The surface this minibinder covered on a bacterial peroxiredoxin was mostly helical, with exposed phenylalanine, leucine and alanine side chains across its middle. On one side lay a glycine-rich loop carrying a lysine and an arginine, and on the other were strands offering more hydrophobic side chains.

Target sequence: MWSEEFDSKILYVQTHGVDDPGRSATPFFLAASAAAMDSEVMIYFTMYGPTLLQREVVDKIGPKGDRGQPLRHFIDQATTLGVRLLVCQPSLDLNDLELDSLIDGVEMIGGAAFNDLAINADAVISF

Starting binder, 65 residues in three helices: SDEEFEEFVREAVEIAMEAVRSVKSGRYEEVAERFQRVIDEARESMDEDEFWEFLSRVFDAVLSS

Predicted starting complex, target first:
Amino acid sequence: MWSEEFDSKILYVQTHGVDDPGRSATPFFLAASAAAMDSEVMIYFTMYGPTLLQREVVDKIGPKGDRGQPLRHFIDQATTLGVRLLVCQPSLDLNDLELDSLIDGVEMIGGAAFNDLAINADAVISF
Amino acid sequence: SDEEFEEFVREAVEIAMEAVRSVKSGRYEEVAERFQRVIDEARESMDEDEFWEFLSRVFDAVLSS
Repeated sequence: MWSEEFDSKILYVQTHGVDDPGRSATPFFLAASAAAMDSEVMIYFTMYGPTLLQREVVDKIGPKGDRGQPLRHFIDQATTLGVRLLVCQPSLDLNDLELDSLIDGVEMIGGAAFNDLAINADAVISF
Repeated sequence: SDEEFEEFVREAVEIAMEAVRSVKSGRYEEVAERFQRVIDEARESMDEDEFWEFLSRVFDAVLSS
């Protein structure tokens, strides 16, 4: 799962979703920053986290006026920099979601793969 | 105020950059918590539209540095 090309490997675990939009944006900031500095970065969405990745949600979470950018902007910047977005099937089931209702590029992984990522990461941070 | 807004932006950017530098030193969790606290303080000091502007400013600054 992790490549051998990078010196740093950071795994974020996002558990909050549409329930807390302000906190939901935070890991994208840190992830994008780390990726811009050549770290290999993944965000694992579990519990309510996958609700943030719904195709019809990402444009609706953000400013009501014209000052600032919606959630989609932060997600797109992170993925453009190589941040990978991961989900687990149980959390999709919990939220009555299907993988194809999420934005493009989201990857499904199981618990064994998650554990392998976490054991081999240089840092694991939950939000 | 505009001065408080710019100070929040400056502080958040500095901490985000410090977090990345701290991964190998074992201090990343401490620095990430500090970043989240500044975000939480900013949210309490601003209305919702100002908060999203703040987030956009921090994000752009971090990516351009």

Every structure and outcome here was a computer prediction, not a laboratory measurement. Each candidate was made by mutating the best binder so far, the incumbent, and its mutations were carried forward only if it ranked higher.

The first candidate was Tyr28Val + Trp52Leu. Binder Tyr28 had hydrogen-bonded to target Tyr12 and rested against Ile10, Ala123 and Ile125, while binder Trp52 lay on the target's Ile61, Gly62, Pro63 and Phe74. The binder bearing both mutations was predicted to engage the target less tightly than the incumbent did. The valine reached only Ile125, and the leucine only Gly62 and Pro63. Shrinking two aromatic side chains probably left too much surface uncovered, though either could have been responsible.

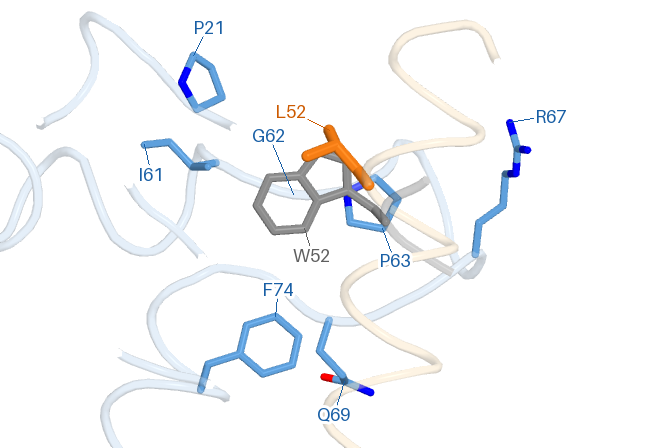
Trp52Leu, with the old side chain in gray, the new one in orange and target residues, including Ile61, Pro63 and Phe74, in blue. In every panel, a dashed line is a polar contact in that particular model; the description keeps to bonds found in a majority of the models.

Trp52His + Leu55Ile changed the same tryptophan along with a leucine that sat on target Phe29. When introduced into this binder, the pair impaired predicted binding. The complex could not be modelled with confidence, so there were no new contacts to interpret. Histidine's smaller, more polar ring may have been a poor substitute for the indole.

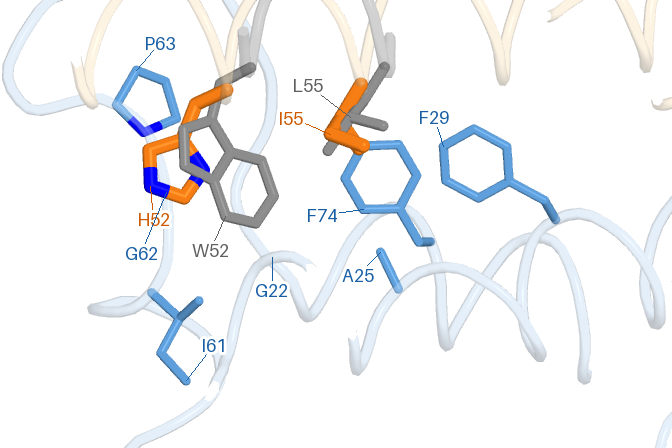
Trp52His + Leu55Ile near target Phe29, Ile61, Pro63 and Phe74.

In Glu50Asp + Val62Leu, the original glutamate had grazed target Arg67 and the valine had leaned on target Ser33. By the prediction, these mutations left the binder holding on about as tightly. The aspartate formed a salt bridge with Arg67, while the leucine only brushed target Phe29 and Ser33. An exposed salt bridge competes with water, which may be why no benefit showed.

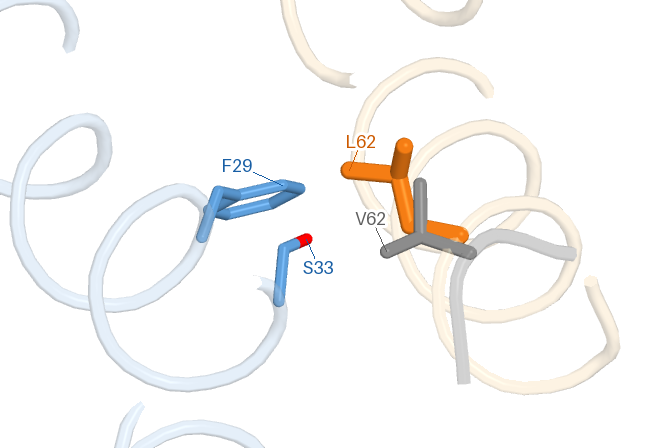
Val62Leu beside target Phe29 and Ser33.

Next came Val23Pro + Arg43Glu, replacing a valine that touched target Ile10 and an arginine that skimmed target Asp20 and Gly22. For this pair, computed binding stayed roughly where it was. The proline met target Ser8 as well as Ile10, and the binder's second helix picked up contacts, but the glutamate put a negative charge near Asp20. Gains and costs may have cancelled.

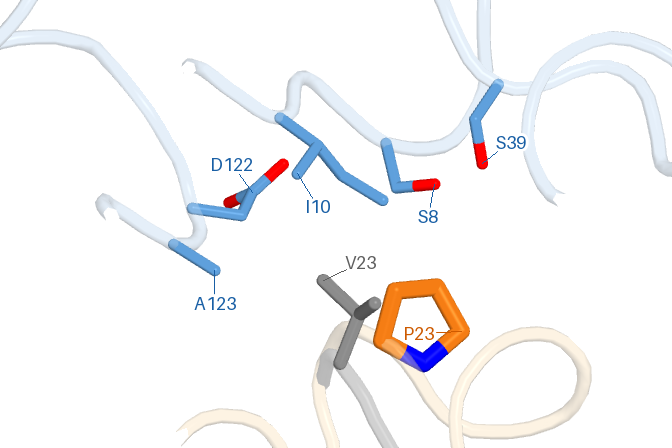
Val23Pro near target Ser8, Ile10, Asp122 and Ala123.

Trp52Thr altered only the tryptophan lying between the target's loop and Phe74. The resulting binder was expected to grip less tightly than the incumbent, and no reliable bound arrangement emerged. Here the loss could be assigned to position 52 itself. A short, branched threonine presumably could not span the surface that the flat indole had covered.

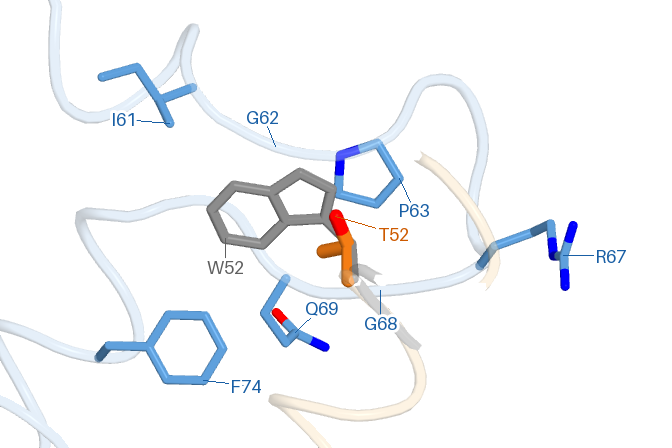
Trp52Thr with target Ile61, Gly62, Pro63 and Phe74.

Arg43Met + Val62Ile returned to the arginine at the fringe of target Asp20 and Gly22 and the valine on target Ser33. Together they had no appreciable effect on modelled binding. The methionine settled against Gly22 and the isoleucine stayed on Ser33, apparently changes too modest to matter.

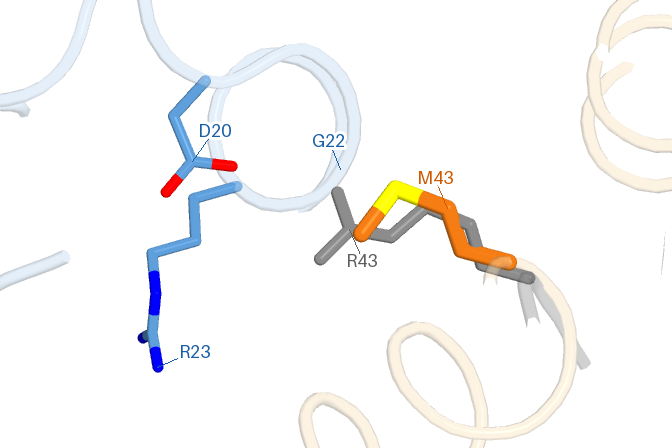
Arg43Met beside target Asp20, Gly22 and Arg23.

Arg43Asp + Trp52Ile combined that lightly engaged arginine with the tryptophan on the target's loop. The prediction had this binder attaching more weakly, with no trustworthy placement on the target. Losing the indole was a plausible cause, given the threonine result, although an aspartate near target Asp20 could have added repulsion.

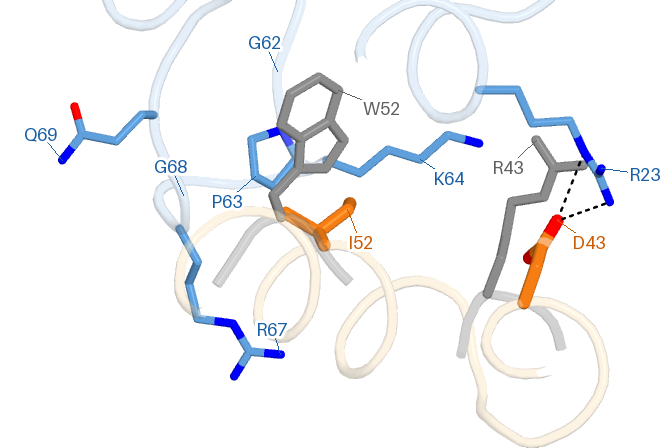
Arg43Asp + Trp52Ile with target Arg23, Gly62, Pro63 and Arg67.

Asp49Leu + Leu55Met replaced an aspartate that hydrogen-bonded to the backbone of target Lys64 and Gly65, plus the leucine on target Phe29. With these mutations, predicted binding got worse. The binder's position was too uncertain to yield contacts. A leucine side chain cannot make the aspartate's hydrogen bonds, which may have loosened the hold on the loop, but the methionine's share was unknown.

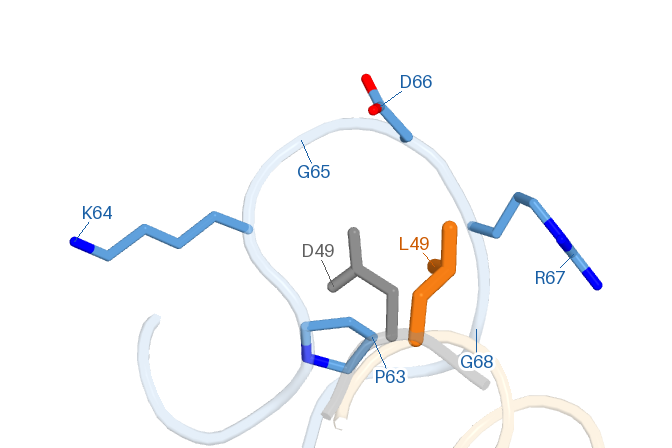
Asp49Leu beside the target loop from Pro63 to Gly68.

Val20Gly removed a first-helix side chain that nestled against target Ser33, Ala34 and Met37. The binder bearing it was computed to engage the target about as tightly as the incumbent did. The glycine made only glancing contact, but the backbone of binder Ala16 gained a hydrogen bond to Ser33, perhaps making up for the lost packing.

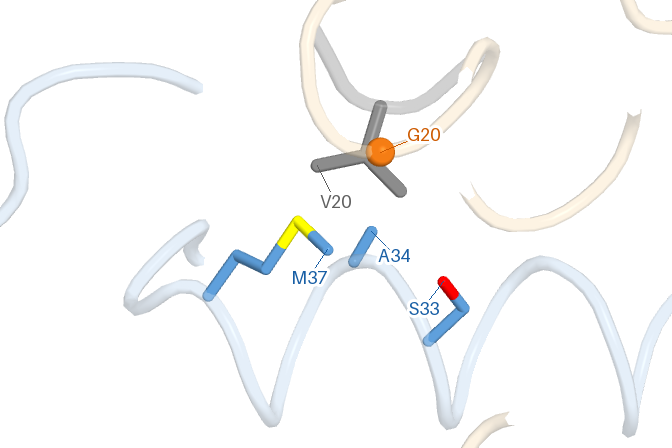
Val20Gly opposite target Ser33, Ala34 and Met37.

In Glu33Arg + Phe59Met, the glutamate had no consistent partner on the target, whereas the phenylalanine sat among target Phe29, Ala32, Phe74 and Gln77. Introducing the pair improved predicted binding, and this candidate replaced the starting design as incumbent. The methionine kept the same neighbors and the arginine found no steady partner, so the contacts did not explain the gain. A flexible methionine may have fitted the site more comfortably, but neither mutation was tested alone.

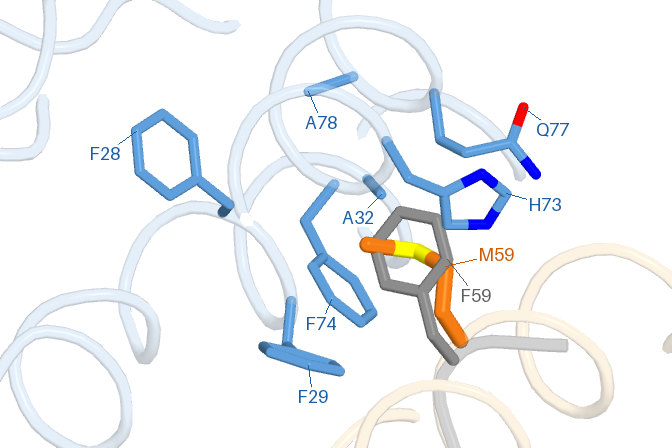
Phe59Met among target Phe29, Ala32, Phe74 and Gln77.

Lys24Arg changed a lysine that, in the new incumbent, hydrogen-bonded to the backbone of target Asp7. The swap was expected to leave binding about as tight. The arginine kept that bond, touched target Ser8 and formed a salt bridge with target Asp122. Lysine had made the same contacts in the starting design, suggesting that either residue could do this job.

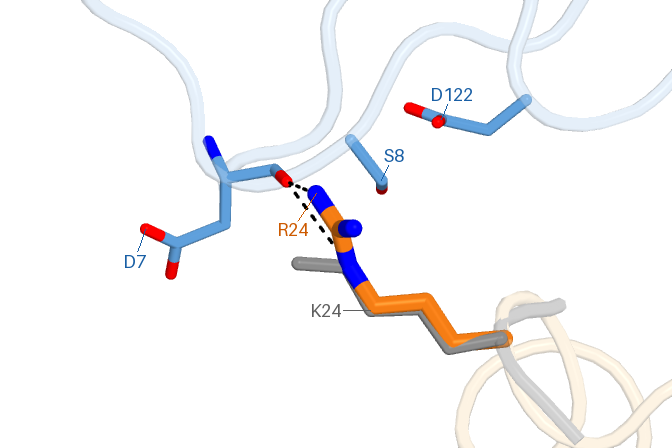
Lys24Arg with target Asp7, Ser8 and Asp122.

Arg43Gln + Asp60Glu took an arginine that by then formed a salt bridge with target Asp20, and an aspartate just within reach of target His73 and Gln77. Here modelled binding stayed about level. The glutamine kept only faint contacts and the glutamate had no lasting ones, so the salt bridge seemed dispensable.

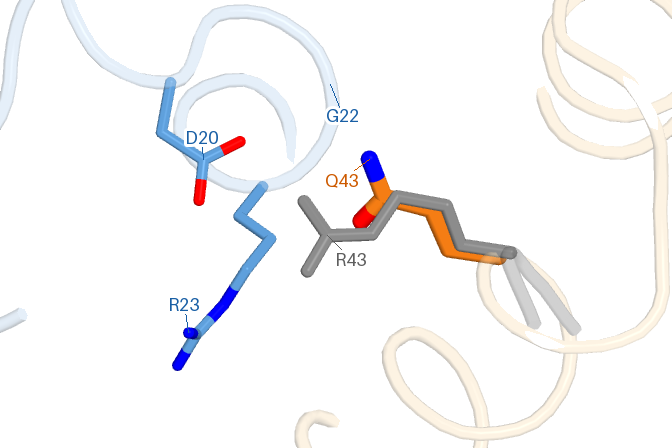
Arg43Gln near target Asp20, Gly22 and Arg23.

Phe51Asp + Glu53Asp replaced a ring resting on target Gly22 and a glutamate paired with target Arg67. This binder was predicted to engage the target less tightly than the incumbent did. Binder Asp53 preserved the salt bridge, but Asp51 hardly reached Gly22, and binder Met59 lost touch with target Ala32. Trading a hydrophobic ring for a charge could have been costly, though the two effects were not separated.

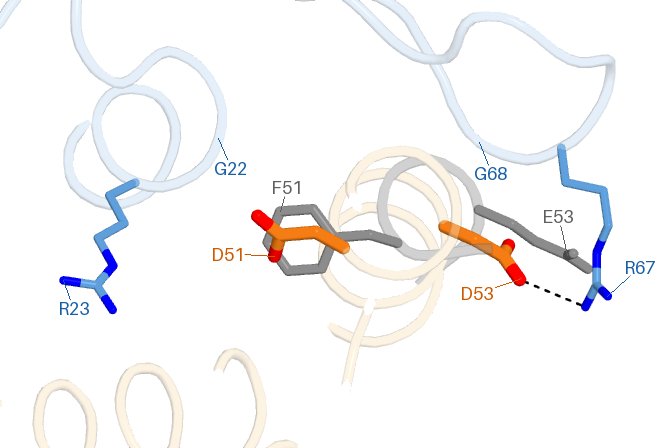
Phe51Asp + Glu53Asp with target Gly22, Arg23, Arg67 and Gly68.

In Arg21Ile + Met59Val, the arginine had brushed target Met37 and the methionine had occupied the site bounded by target Phe29, Ala32, Phe74 and Gln77. Once introduced, the mutations weakened computed binding. The isoleucine made no stable contact, and the valine retained only the phenylalanines. Valine was probably too short for a space that both phenylalanine and methionine had spanned, although the change at 21 may have contributed.

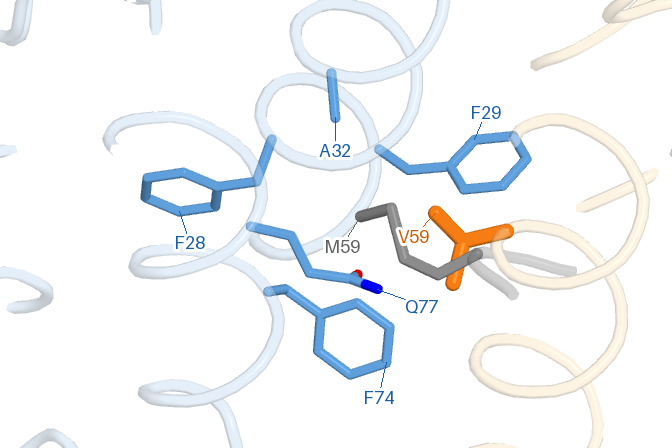
Met59Val among target Phe28, Phe29, Ala32, Phe74 and Gln77.

Tyr28His changed the tyrosine that hydrogen-bonded to target Tyr12 and lay against it and Ile125. According to the prediction, this single mutation left the binder binding far more tightly, and the candidate became the incumbent. The histidine sat on target Ala123 and Ile125 without the Tyr12 bond, while binder Val23 reached Ala123 and binder Ala32 reached target Phe127. A compact ring may have let the helices settle closer to the target's strands. Smallness alone might not suffice, since valine here had fared worse, albeit alongside the loss of binder Trp52.

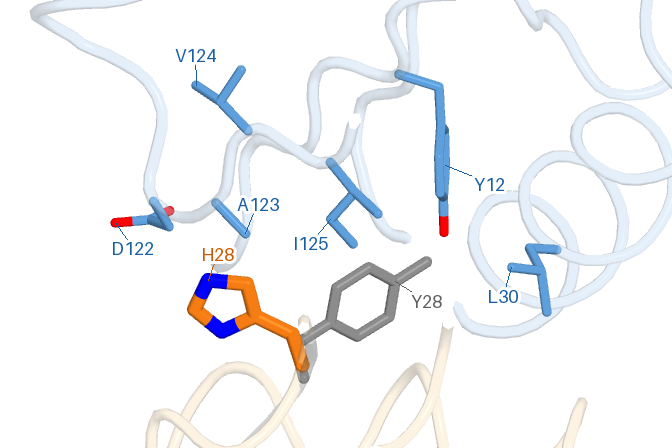
Tyr28His beside target Tyr12, Ala123 and Ile125.

Arg33His revisited the arginine acquired earlier, which now hydrogen-bonded to the backbone of target Ser126. When it came to this mutation, expected binding stayed much as it was. The histidine only grazed Ser126, implying that the hydrogen bond contributed little.

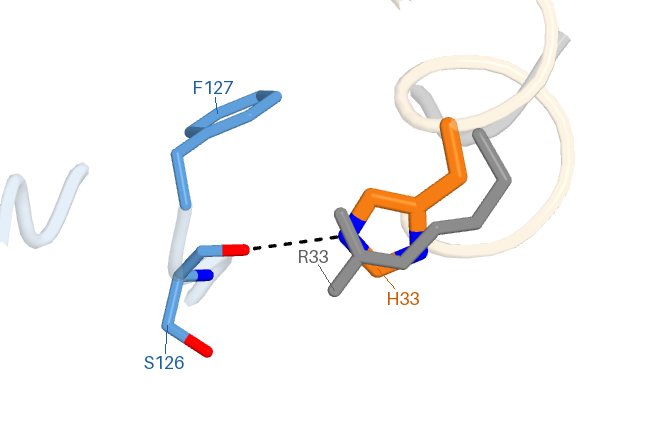
Arg33His near target Ser126 and Phe127.

Ser56Thr + Val62Ile enlarged a serine that hydrogen-bonded to the backbone of target Gln69 and the valine on target Ser33. The binder bearing them was predicted to engage the target more tightly than the incumbent did, and took its place. The threonine kept the hydrogen bond while pressing against target Gly68 and Gln69, and the isoleucine extended to target Phe29. The added carbons probably filled small gaps. Val62Ile had brought no gain alongside Arg43Met, but that was in a different background, so neither mutation could take sole credit.

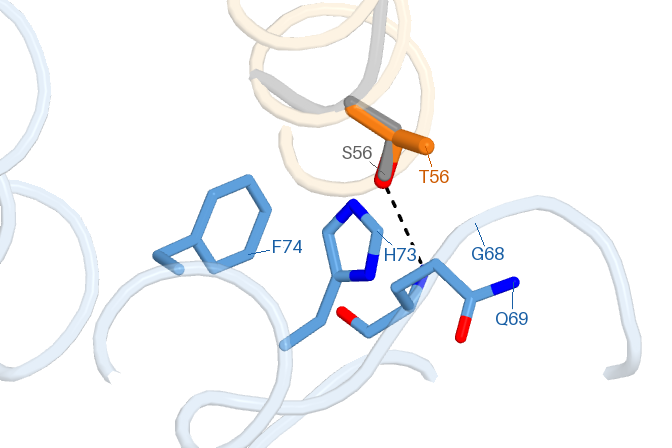
Ser56Thr with target Gly68, Gln69, His73 and Phe74.

Met17Val + Gln36Met replaced a methionine that skimmed target Ser33 and Met37, and a glutamine that lay against target Arg23 and hydrogen-bonded to Thr26. In this binder, the pair impaired modelled binding. The valine rested on Met37, and the new methionine touched target Arg23, Thr26 and Phe127 without the hydrogen bond. Binder Val23 and Ala32 also lost their contacts with target Ala123 and Phe127, so the missing bond or a disturbed fit along the strands could have been the cause.

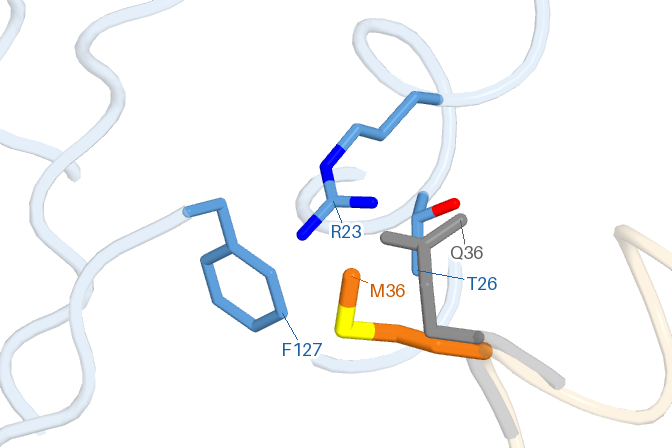
Gln36Met among target Arg23, Thr26 and Phe127.

The best design overall carried Tyr28His + Glu33Arg + Ser56Thr + Phe59Met + Val62Ile. It was predicted to bind far better than the starting design, with a confidently modelled interface.

Final sequence: SDEEFEEFVREAVEIAMEAVRSVKSGRHEEVARRFQRVIDEARESMDEDEFWEFLTRVMDAILSS

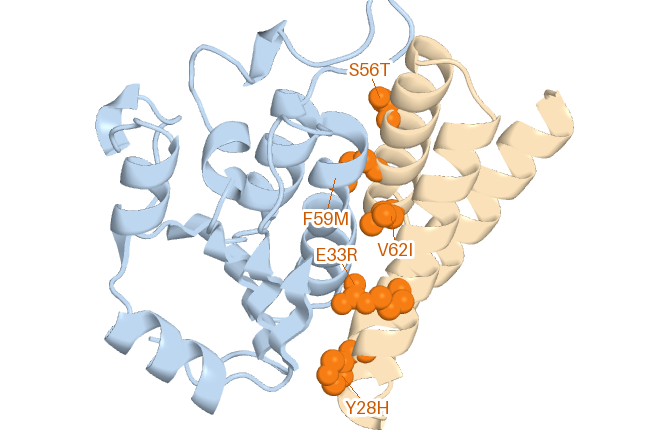
The final complex, with the target in pale blue, the binder in pale orange and side chains that differ from the start as orange spheres.

The predictions favored a binder whose third helix laid hydrophobic side chains over target Phe29 and Phe74. Binder Leu55, Val58, Met59 and Ile62 did this, with Phe35 joining from the second helix, and position 59 seemed to need enough length to reach target Ala32 and Gln77. Against the target's loop, they favored a broad aromatic ring at binder position 52, supported by backbone hydrogen bonds from the side chains of Asp49 and Thr56. Against the strands, histidine at binder position 28 gave the clearest gain from a single mutation. The best design also kept Gln36 bonded to target Thr26 and Phe51 over target Gly22.

The main thing to avoid was replacing binder Trp52, since every candidate that did so had weaker predicted binding. Paired mutations also argued, less directly, against valine at 59, a negative charge at 51 and nonpolar side chains at 36 or 49. Binder positions 20, 24, 33 and 43 were more forgiving, and candidates that added or removed a peripheral salt bridge ranked about the same. In these predictions, the target rewarded close-fitting side chains more than extra charge pairs.